Mutating a minibinder against a copper-binding protein

The target is a copper-binding protein from Pseudomonadota, or possibly one domain of it: MLLFAGAAFAQSHQATGVVKRIDAAKGVVSLKHEAIKSLNWPGMTMDFNVRDPKLIVGVKPDQQVKFEFVEDKGRYVITSIR

Our starting binder is a helical minibinder of 89 residues: SNHTVSKKETKAIMKKFKKEDPKAFKKLFKEAKRVLRAQEDGKEVSDEHVRIFLQPYFRQVLAEMKENGEKLDIKKAVRKVRKKLRELA

The two are predicted to dock like this:
Amino acid sequence: MLLFAGAAFAQSHQATGVVKRIDAAKGVVSLKHEAIKSLNWPGMTMDFNVRDPKLIVGVKPDQQVKFEFVEDKGRYVITSIR
Amino acid sequence: SNHTVSKKETKAIMKKFKKEDPKAFKKLFKEAKRVLRAQEDGKEVSDEHVRIFLQPYFRQVLAEMKENGEKLDIKKAVRKVRKKLRELA
């Protein structure tokens, strides 16, 4: 029987949305996303944190993107965006 | 982690806020609704949509306060949520 060492892994969520605003200085991207079933969220616009600025290189307002994020201490942190 | 606040705990605290200070809750709710409508290009938004929109910000604020060792202070939490909403506007 496999036993995990008790390390907590943040659940990754997948979503699709349109970029509404980028604040690179604060590391914030505002996304108008479609419904996210893993969180039971309807379509809405939310702020997401970006800790790795390389993830948003070339990302522009009004661009449709697919993105992944995790919840970390009550914040929603983008882990991939394309 | 030990510093997170659950979705269930957040909902309970929001219910407690609404019950203890319904005028302040209604005011915050209207403010959040205006922000959300502006983000949705003026589209009508349901009260449930507004509650779901507010929940992650309350959760974030409560988790931050818990991490800092602060006692639950609903008025302070509301003030911090309003600050986050202003950052969206």

The site spans strands and loops of the target. One stretch, from Trp41 through Pro42 and Met44 to Met46, is largely hydrophobic, while a second, from Glu71 to Tyr76, is rich in charge. The binder starts with its third helix across this surface. Its Ile52 rests on target Trp41 and Pro42, its Phe53 on Met44, its Pro56 on Trp41, Met46 and Tyr76, and its Tyr57 on Met46, while its Arg59 forms a salt bridge with target Glu71.

Every structure and every effect on binding we discuss is computed, and none is measured. Each step mutates the current lead, which at first is the starting design.

1. We begin with Gln60Gly, which is predicted to be harmless. Binder Gln60, in the third helix, only grazes target Gly74, and glycine does the same, so the side chain seems to contribute little. The starting design remains the lead.

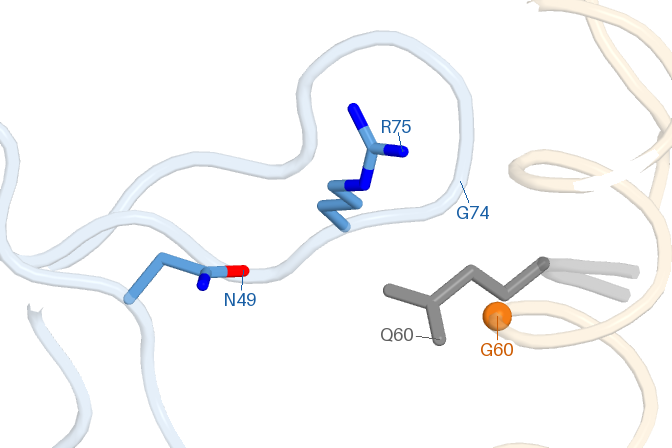
Gln60Gly near target Asn49, Gly74 and Arg75, with the old side chain in gray, the new in orange and target residues in blue. Here and below, any dashes link polar atoms that lie close in one sampled model; the discussion ignores those that don't recur across predictions.

2. With Ala12Lys/Gln60Gly, predicted affinity is about the same. Position 12, in the binder's first helix, has no lasting contact with the target as alanine or lysine, and Gly60 again just brushes target Gly74. We keep neither mutation.

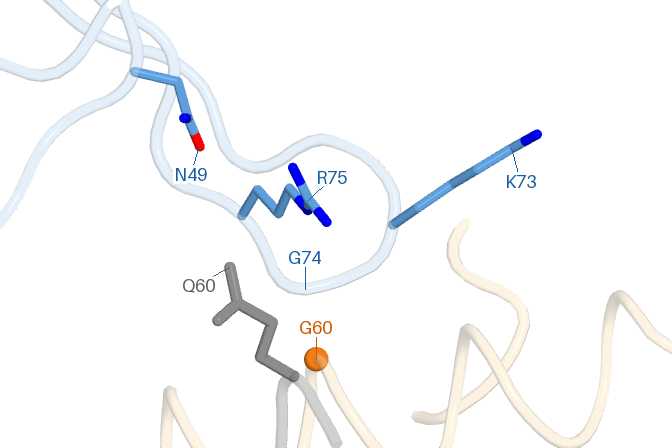
Gln60Gly with target Asn49, Lys73, Gly74 and Arg75.

3. Leu36Trp is predicted to be tolerated. The leucine, in the binder's second helix, has no settled partner on the target. The variant cannot be placed reliably, so we cannot say what the larger ring does, and the lead stands.

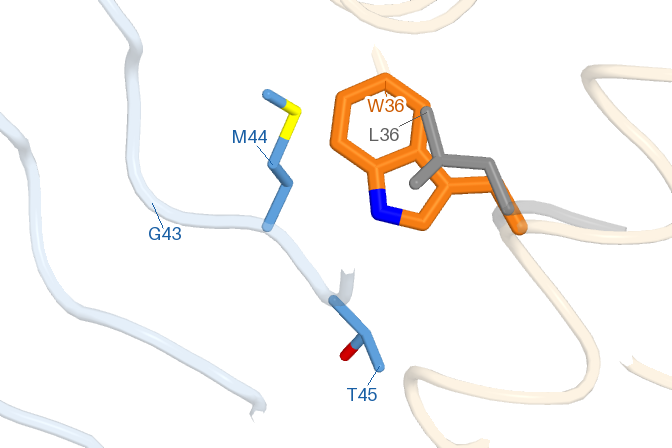
Leu36Trp, laid onto the earlier design's pose, near target Gly43, Met44 and Thr45.

4. Gln39Asn/Gln60Leu is predicted to bind about as well as the current lead. Beforehand, binder Gln39 lightly touches target Thr45, and binder Gln60 target Gly74. The variant's position on the target is too uncertain to interpret, and we set it aside.

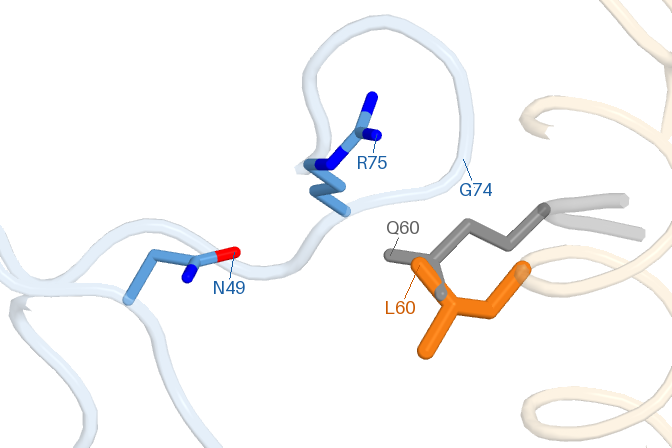
Gln60Leu near target Asn49, Gly74 and Arg75.

5. Glu64Asp is predicted to be helpful. The glutamate, in the third helix, has no steady contact, whereas aspartate forms a salt bridge with target Arg75. Binder Thr4 also comes to rest against target Lys73. The charge is unchanged, so the shorter side chain may let the binder settle differently, and we cannot assume the bridge itself supplies the gain. This design becomes the current lead.

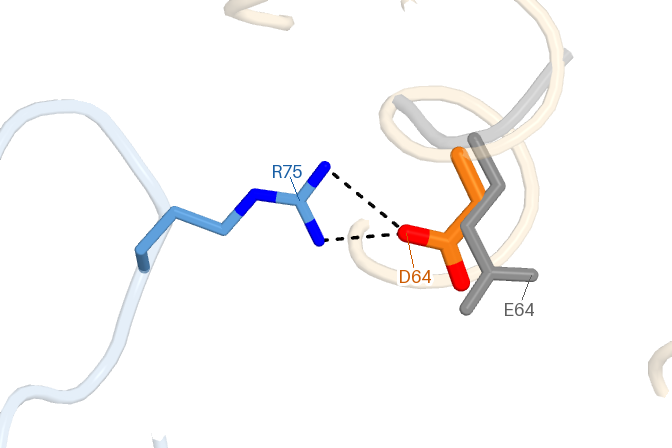
Glu64Asp and target Arg75, with the old binder laid onto the new pose.

6. Glu40Asn leaves predicted affinity essentially unchanged. In this binder loop, glutamate skims target Pro42 and Gly43. Asparagine makes a hydrogen bond to the backbone of that glycine, and binder Gln39 gains packing against target Met44. These added contacts bring no evident benefit here, and the lead keeps Glu40.

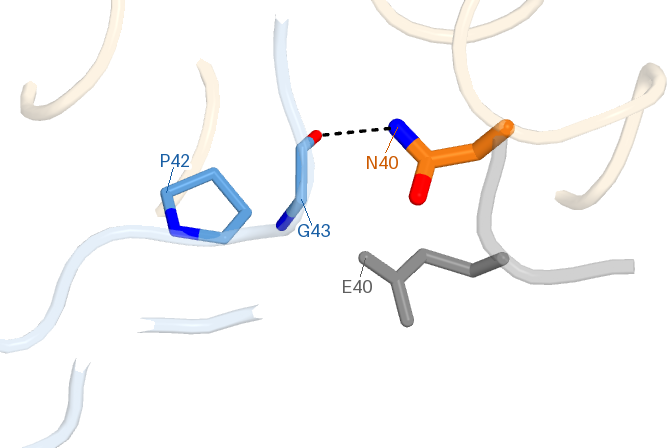
Glu40Asn beside target Pro42 and Gly43.

7. Next is Glu67Thr, predicted to be harmless. Binder Glu67, in the third helix, has a salt bridge to target Arg75, which threonine replaces with a hydrogen bond. A neutral polar partner apparently serves about as well, but we retain the glutamate.

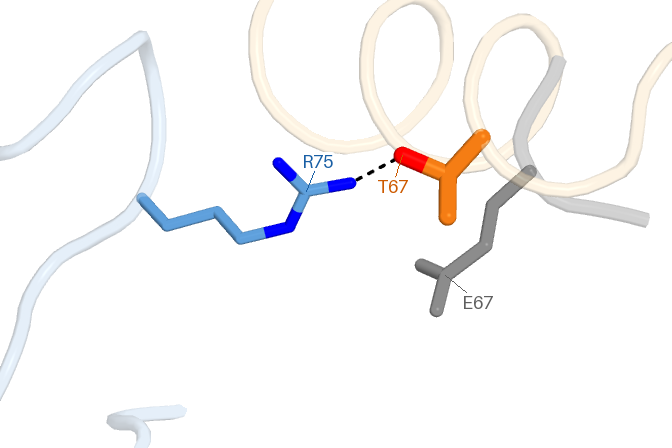
Glu67Thr beside target Arg75.

8. With Pro56Ile, the design is predicted to bind better. Both residues sit against target Trp41, Met44 and Met46, so the partners alone do not explain the gain. Isoleucine's branched side chain may fill this hydrophobic patch more snugly. It also restores the backbone amide hydrogen that proline lacks, which generally suits a helix. We carry Ile56 forward alongside Asp64.

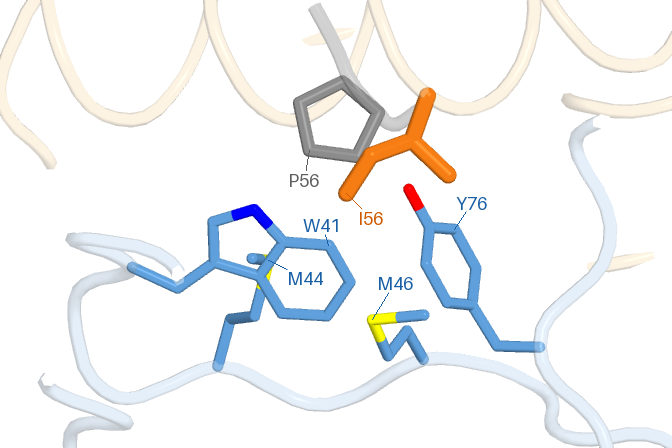
Pro56Ile among target Trp41, Met44, Met46 and Tyr76.

9. Lys7Ala is predicted to be tolerated. The lysine, in the binder's first helix, only just reaches target Leu39, and alanine has no regular contact. That marginal touch seems dispensable, and the lead is unchanged.

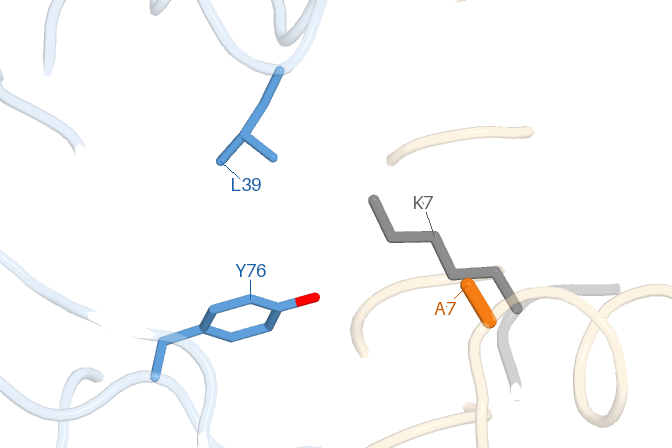
Lys7Ala near target Leu39 and Tyr76.

10. For Lys11Leu, predicted affinity holds level. Neither side chain engages the target from this position in the first helix, which is probably why removing the charge matters so little. Lys11 stays.

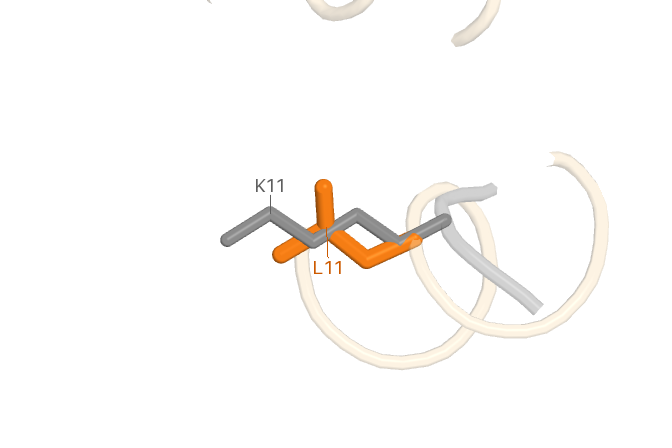
Lys11Leu, with no target residue close enough to be drawn.

11. Ile56Leu is predicted to be harmful. Leucine still meets target Trp41, Met44 and Met46 and even reaches Tyr76, but binder Ile52 loses its packing against target Trp41. These side chains are isomers, with leucine branching one carbon farther from the backbone. We can infer that shape matters beyond hydrophobicity, perhaps through its effect on neighbouring residues. We keep Ile56.

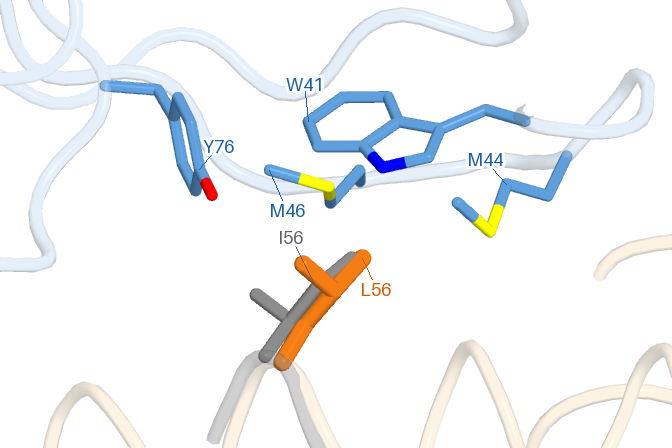
Ile56Leu among target Trp41, Met44, Met46 and Tyr76.

12. With Ile56Leu/Tyr57Phe, predicted affinity is lower than the current lead's. Leu56 exchanges target Met46 for Tyr76. Binder Tyr57 has a hydrogen bond to the backbone of target Asp47, while phenylalanine, lacking the hydroxyl, merely brushes target Thr45 and Met46. Binder Lys84 gains a salt bridge to target Asp47, but binder Glu40 loses its bridge to target Lys32, and binder Ile52 again leaves target Trp41. Leu56 alone is already predicted to be damaging, so we cannot blame the missing hydroxyl. Both mutations are dropped.

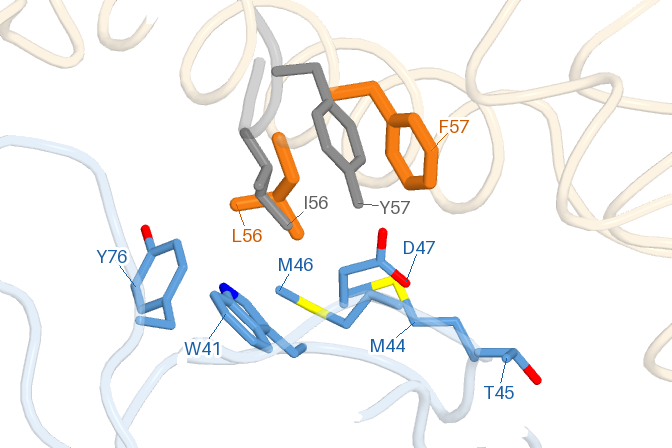
Ile56Leu/Tyr57Phe with target Trp41, Met44, Thr45, Met46, Asp47 and Tyr76.

13. Glu67Asp is predicted to be neutral. Either acid forms a salt bridge with target Arg75, whose long, flexible side chain can plausibly absorb the difference in reach. The lead keeps Glu67.

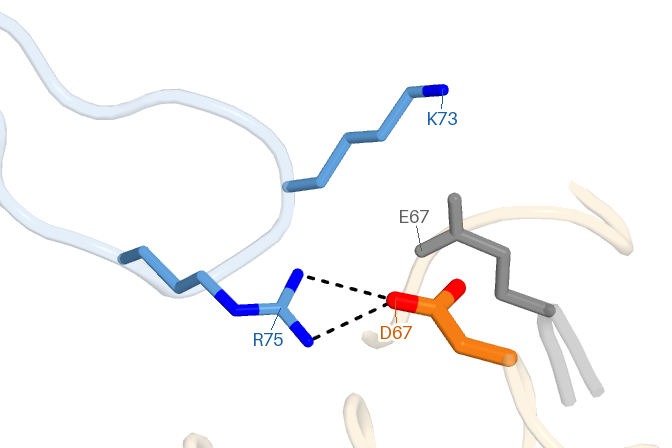
Glu67Asp near target Lys73 and Arg75.

14. The Thr4Trp variant is predicted to bind no better and no worse. From a loop near the binder's amino terminus, both residues lie against target Lys73. The large ring finds no additional partner, and we do not adopt it.

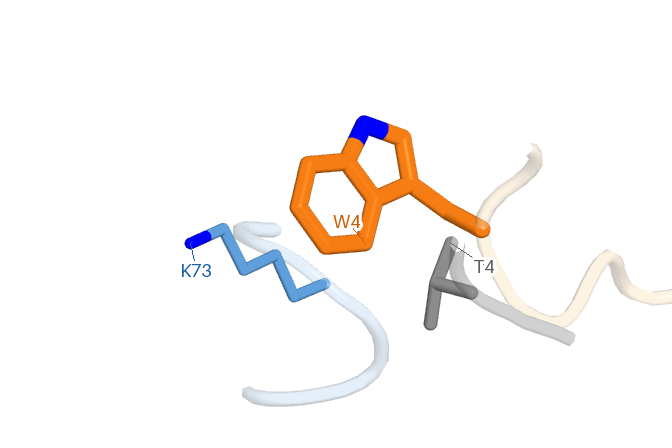
Thr4Trp beside target Lys73.

15. Lys7Leu is predicted to be harmless. Like alanine, leucine gives up the faint contact with target Leu39. The hydrogen bond from binder Tyr57 to the backbone of target Asp47 also disappears, suggesting that it is not essential. Lys7 remains.

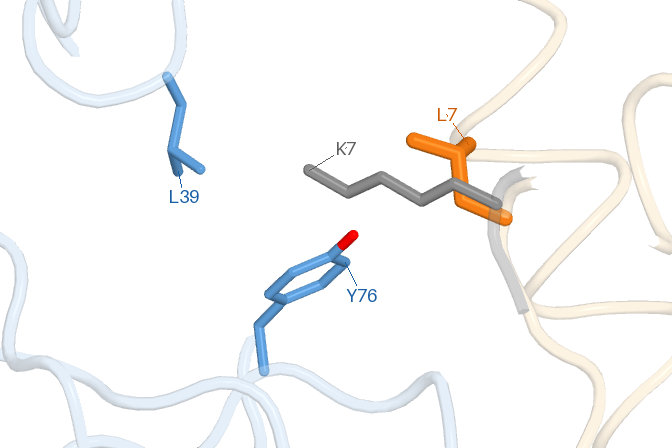
Lys7Leu near target Leu39 and Tyr76.

16. Asp64Arg is predicted to be tolerated. The salt bridge to target Arg75 gives way to a close approach of like charges. Binder Tyr57 also loses its bond to target Asp47, and binder Arg59 its packing against target Gly74. The contacts do not explain why this costs so little, and the result cautions us against crediting step 5 to charge pairing alone. We continue with Asp64.

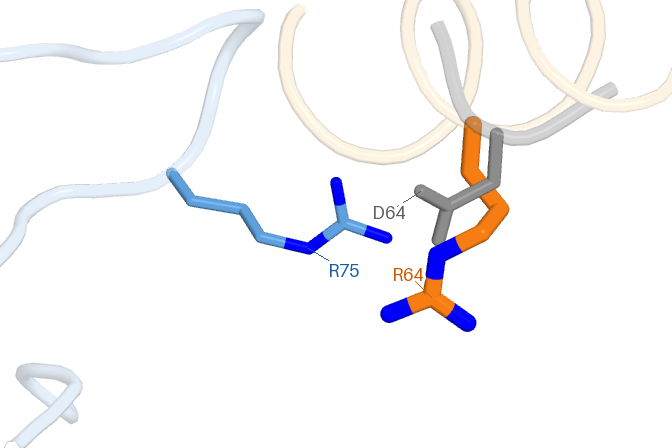
Asp64Arg beside target Arg75.

17. Glu40Gly/Glu67Asn makes little difference to predicted affinity. Gly40 gives up the salt bridge to target Lys32, and Asn67 keeps only a glancing contact with target Arg75. Elsewhere, binder Lys7 pairs with target Glu71, and binder Leu36 and Gln39 settle on target Pro42 and Met44 respectively. Meanwhile binder Ile52 leaves target Pro42, and binder Tyr57 loses its bond to target Asp47. Gains and losses may cancel, and the lead stands.

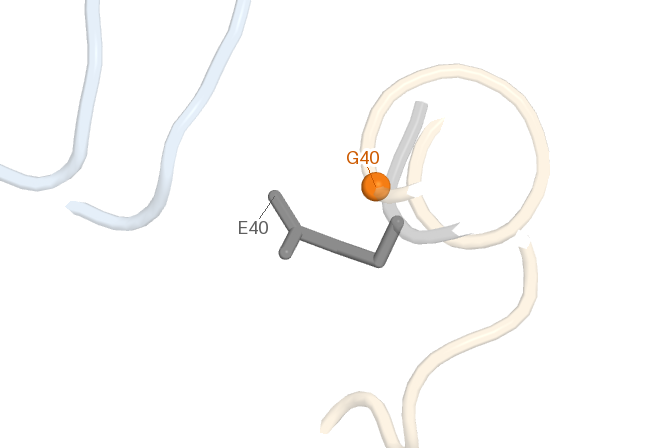
Glu40Gly, with the old binder laid onto the new pose and no target residue near enough to be drawn.

18. Ala38Lys/Glu40Asn is predicted to bind far better. Position 38, in the second helix, has no stable target contact before or after. Asn40 trades the salt bridge with target Lys32 for packing on target Gly43 and a hydrogen bond to its backbone, which glycine leaves accessible. Binder Leu36 now rests on target Pro42, while binder Gln39 lies against target Met44 and swaps packing on target Thr45 for hydrogen bonding. Binder Ile52 loses target Pro42, and binder Tyr57 its bond to target Asp47. A closer fit of the second helix and its loop may explain the gain. However, Glu40Asn alone is neutral in step 6, before Ile56 arrives, and Ala38Lys is never tried alone, so neither gets sole credit. We keep both.

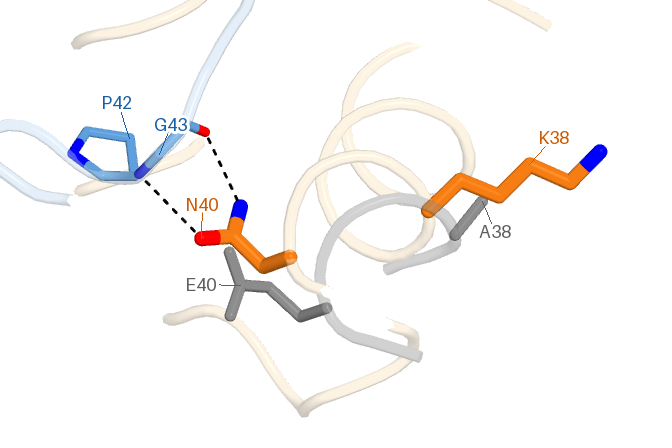
Ala38Lys/Glu40Asn with target Pro42 and Gly43, the old binder laid onto the new pose.

The best design overall carries Ala38Lys/Glu40Asn/Pro56Ile/Glu64Asp. Its interface is modelled with confidence, and its predicted affinity is far higher than that of the starting design.

Here is its sequence: SNHTVSKKETKAIMKKFKKEDPKAFKKLFKEAKRVLRKQNDGKEVSDEHVRIFLQIYFRQVLADMKENGEKLDIKKAVRKVRKKLRELA

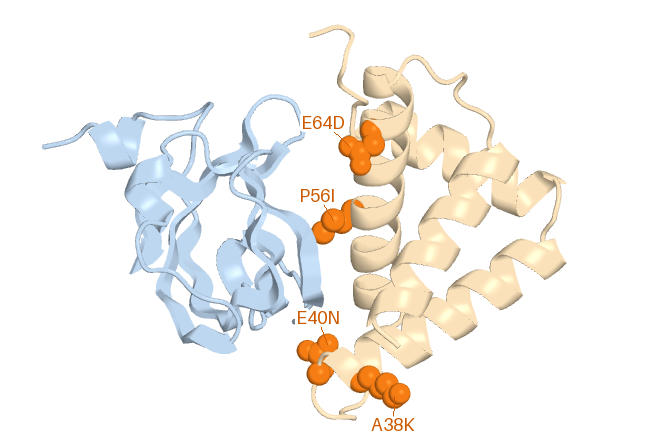
The final complex, with the target in pale blue, the binder in pale orange and the side chains that differ from the start as orange spheres.

So what does this target want from a binder? The predictions favor a hydrophobic centre, with binder Ile52 on target Trp41, binder Phe53 on target Met44, and binder Ile56 against target Trp41, Met44 and Met46. At position 56 they prefer isoleucine to both proline and leucine.

Around that centre, the favored design uses neutral polar side chains that bond to the target's backbone. Binder Gln39 and Tyr57 reach target Thr45, binder Asn40 reaches target Gly43, and binder His49 reaches the target's own Asn40. The predicted benefit of binder Asn40 appears only in the company of Lys38 and Ile56. Binder Leu36 and Leu88 add packing on target Pro42 and Thr45 respectively.

At the charged edge, binder Lys7 and Arg59 pair with target Glu71, and binder Asp64 and Glu67 with target Arg75. The predictions are forgiving at positions 7 and 67, and at 64 they prefer aspartate to glutamate yet tolerate arginine. They offer no reward for larger or greasier side chains at binder positions 4, 7 or 11. What they most clearly disfavor is leucine in place of Ile56, a seemingly conservative mutation that comes with the loss of packing between binder Ile52 and target Trp41.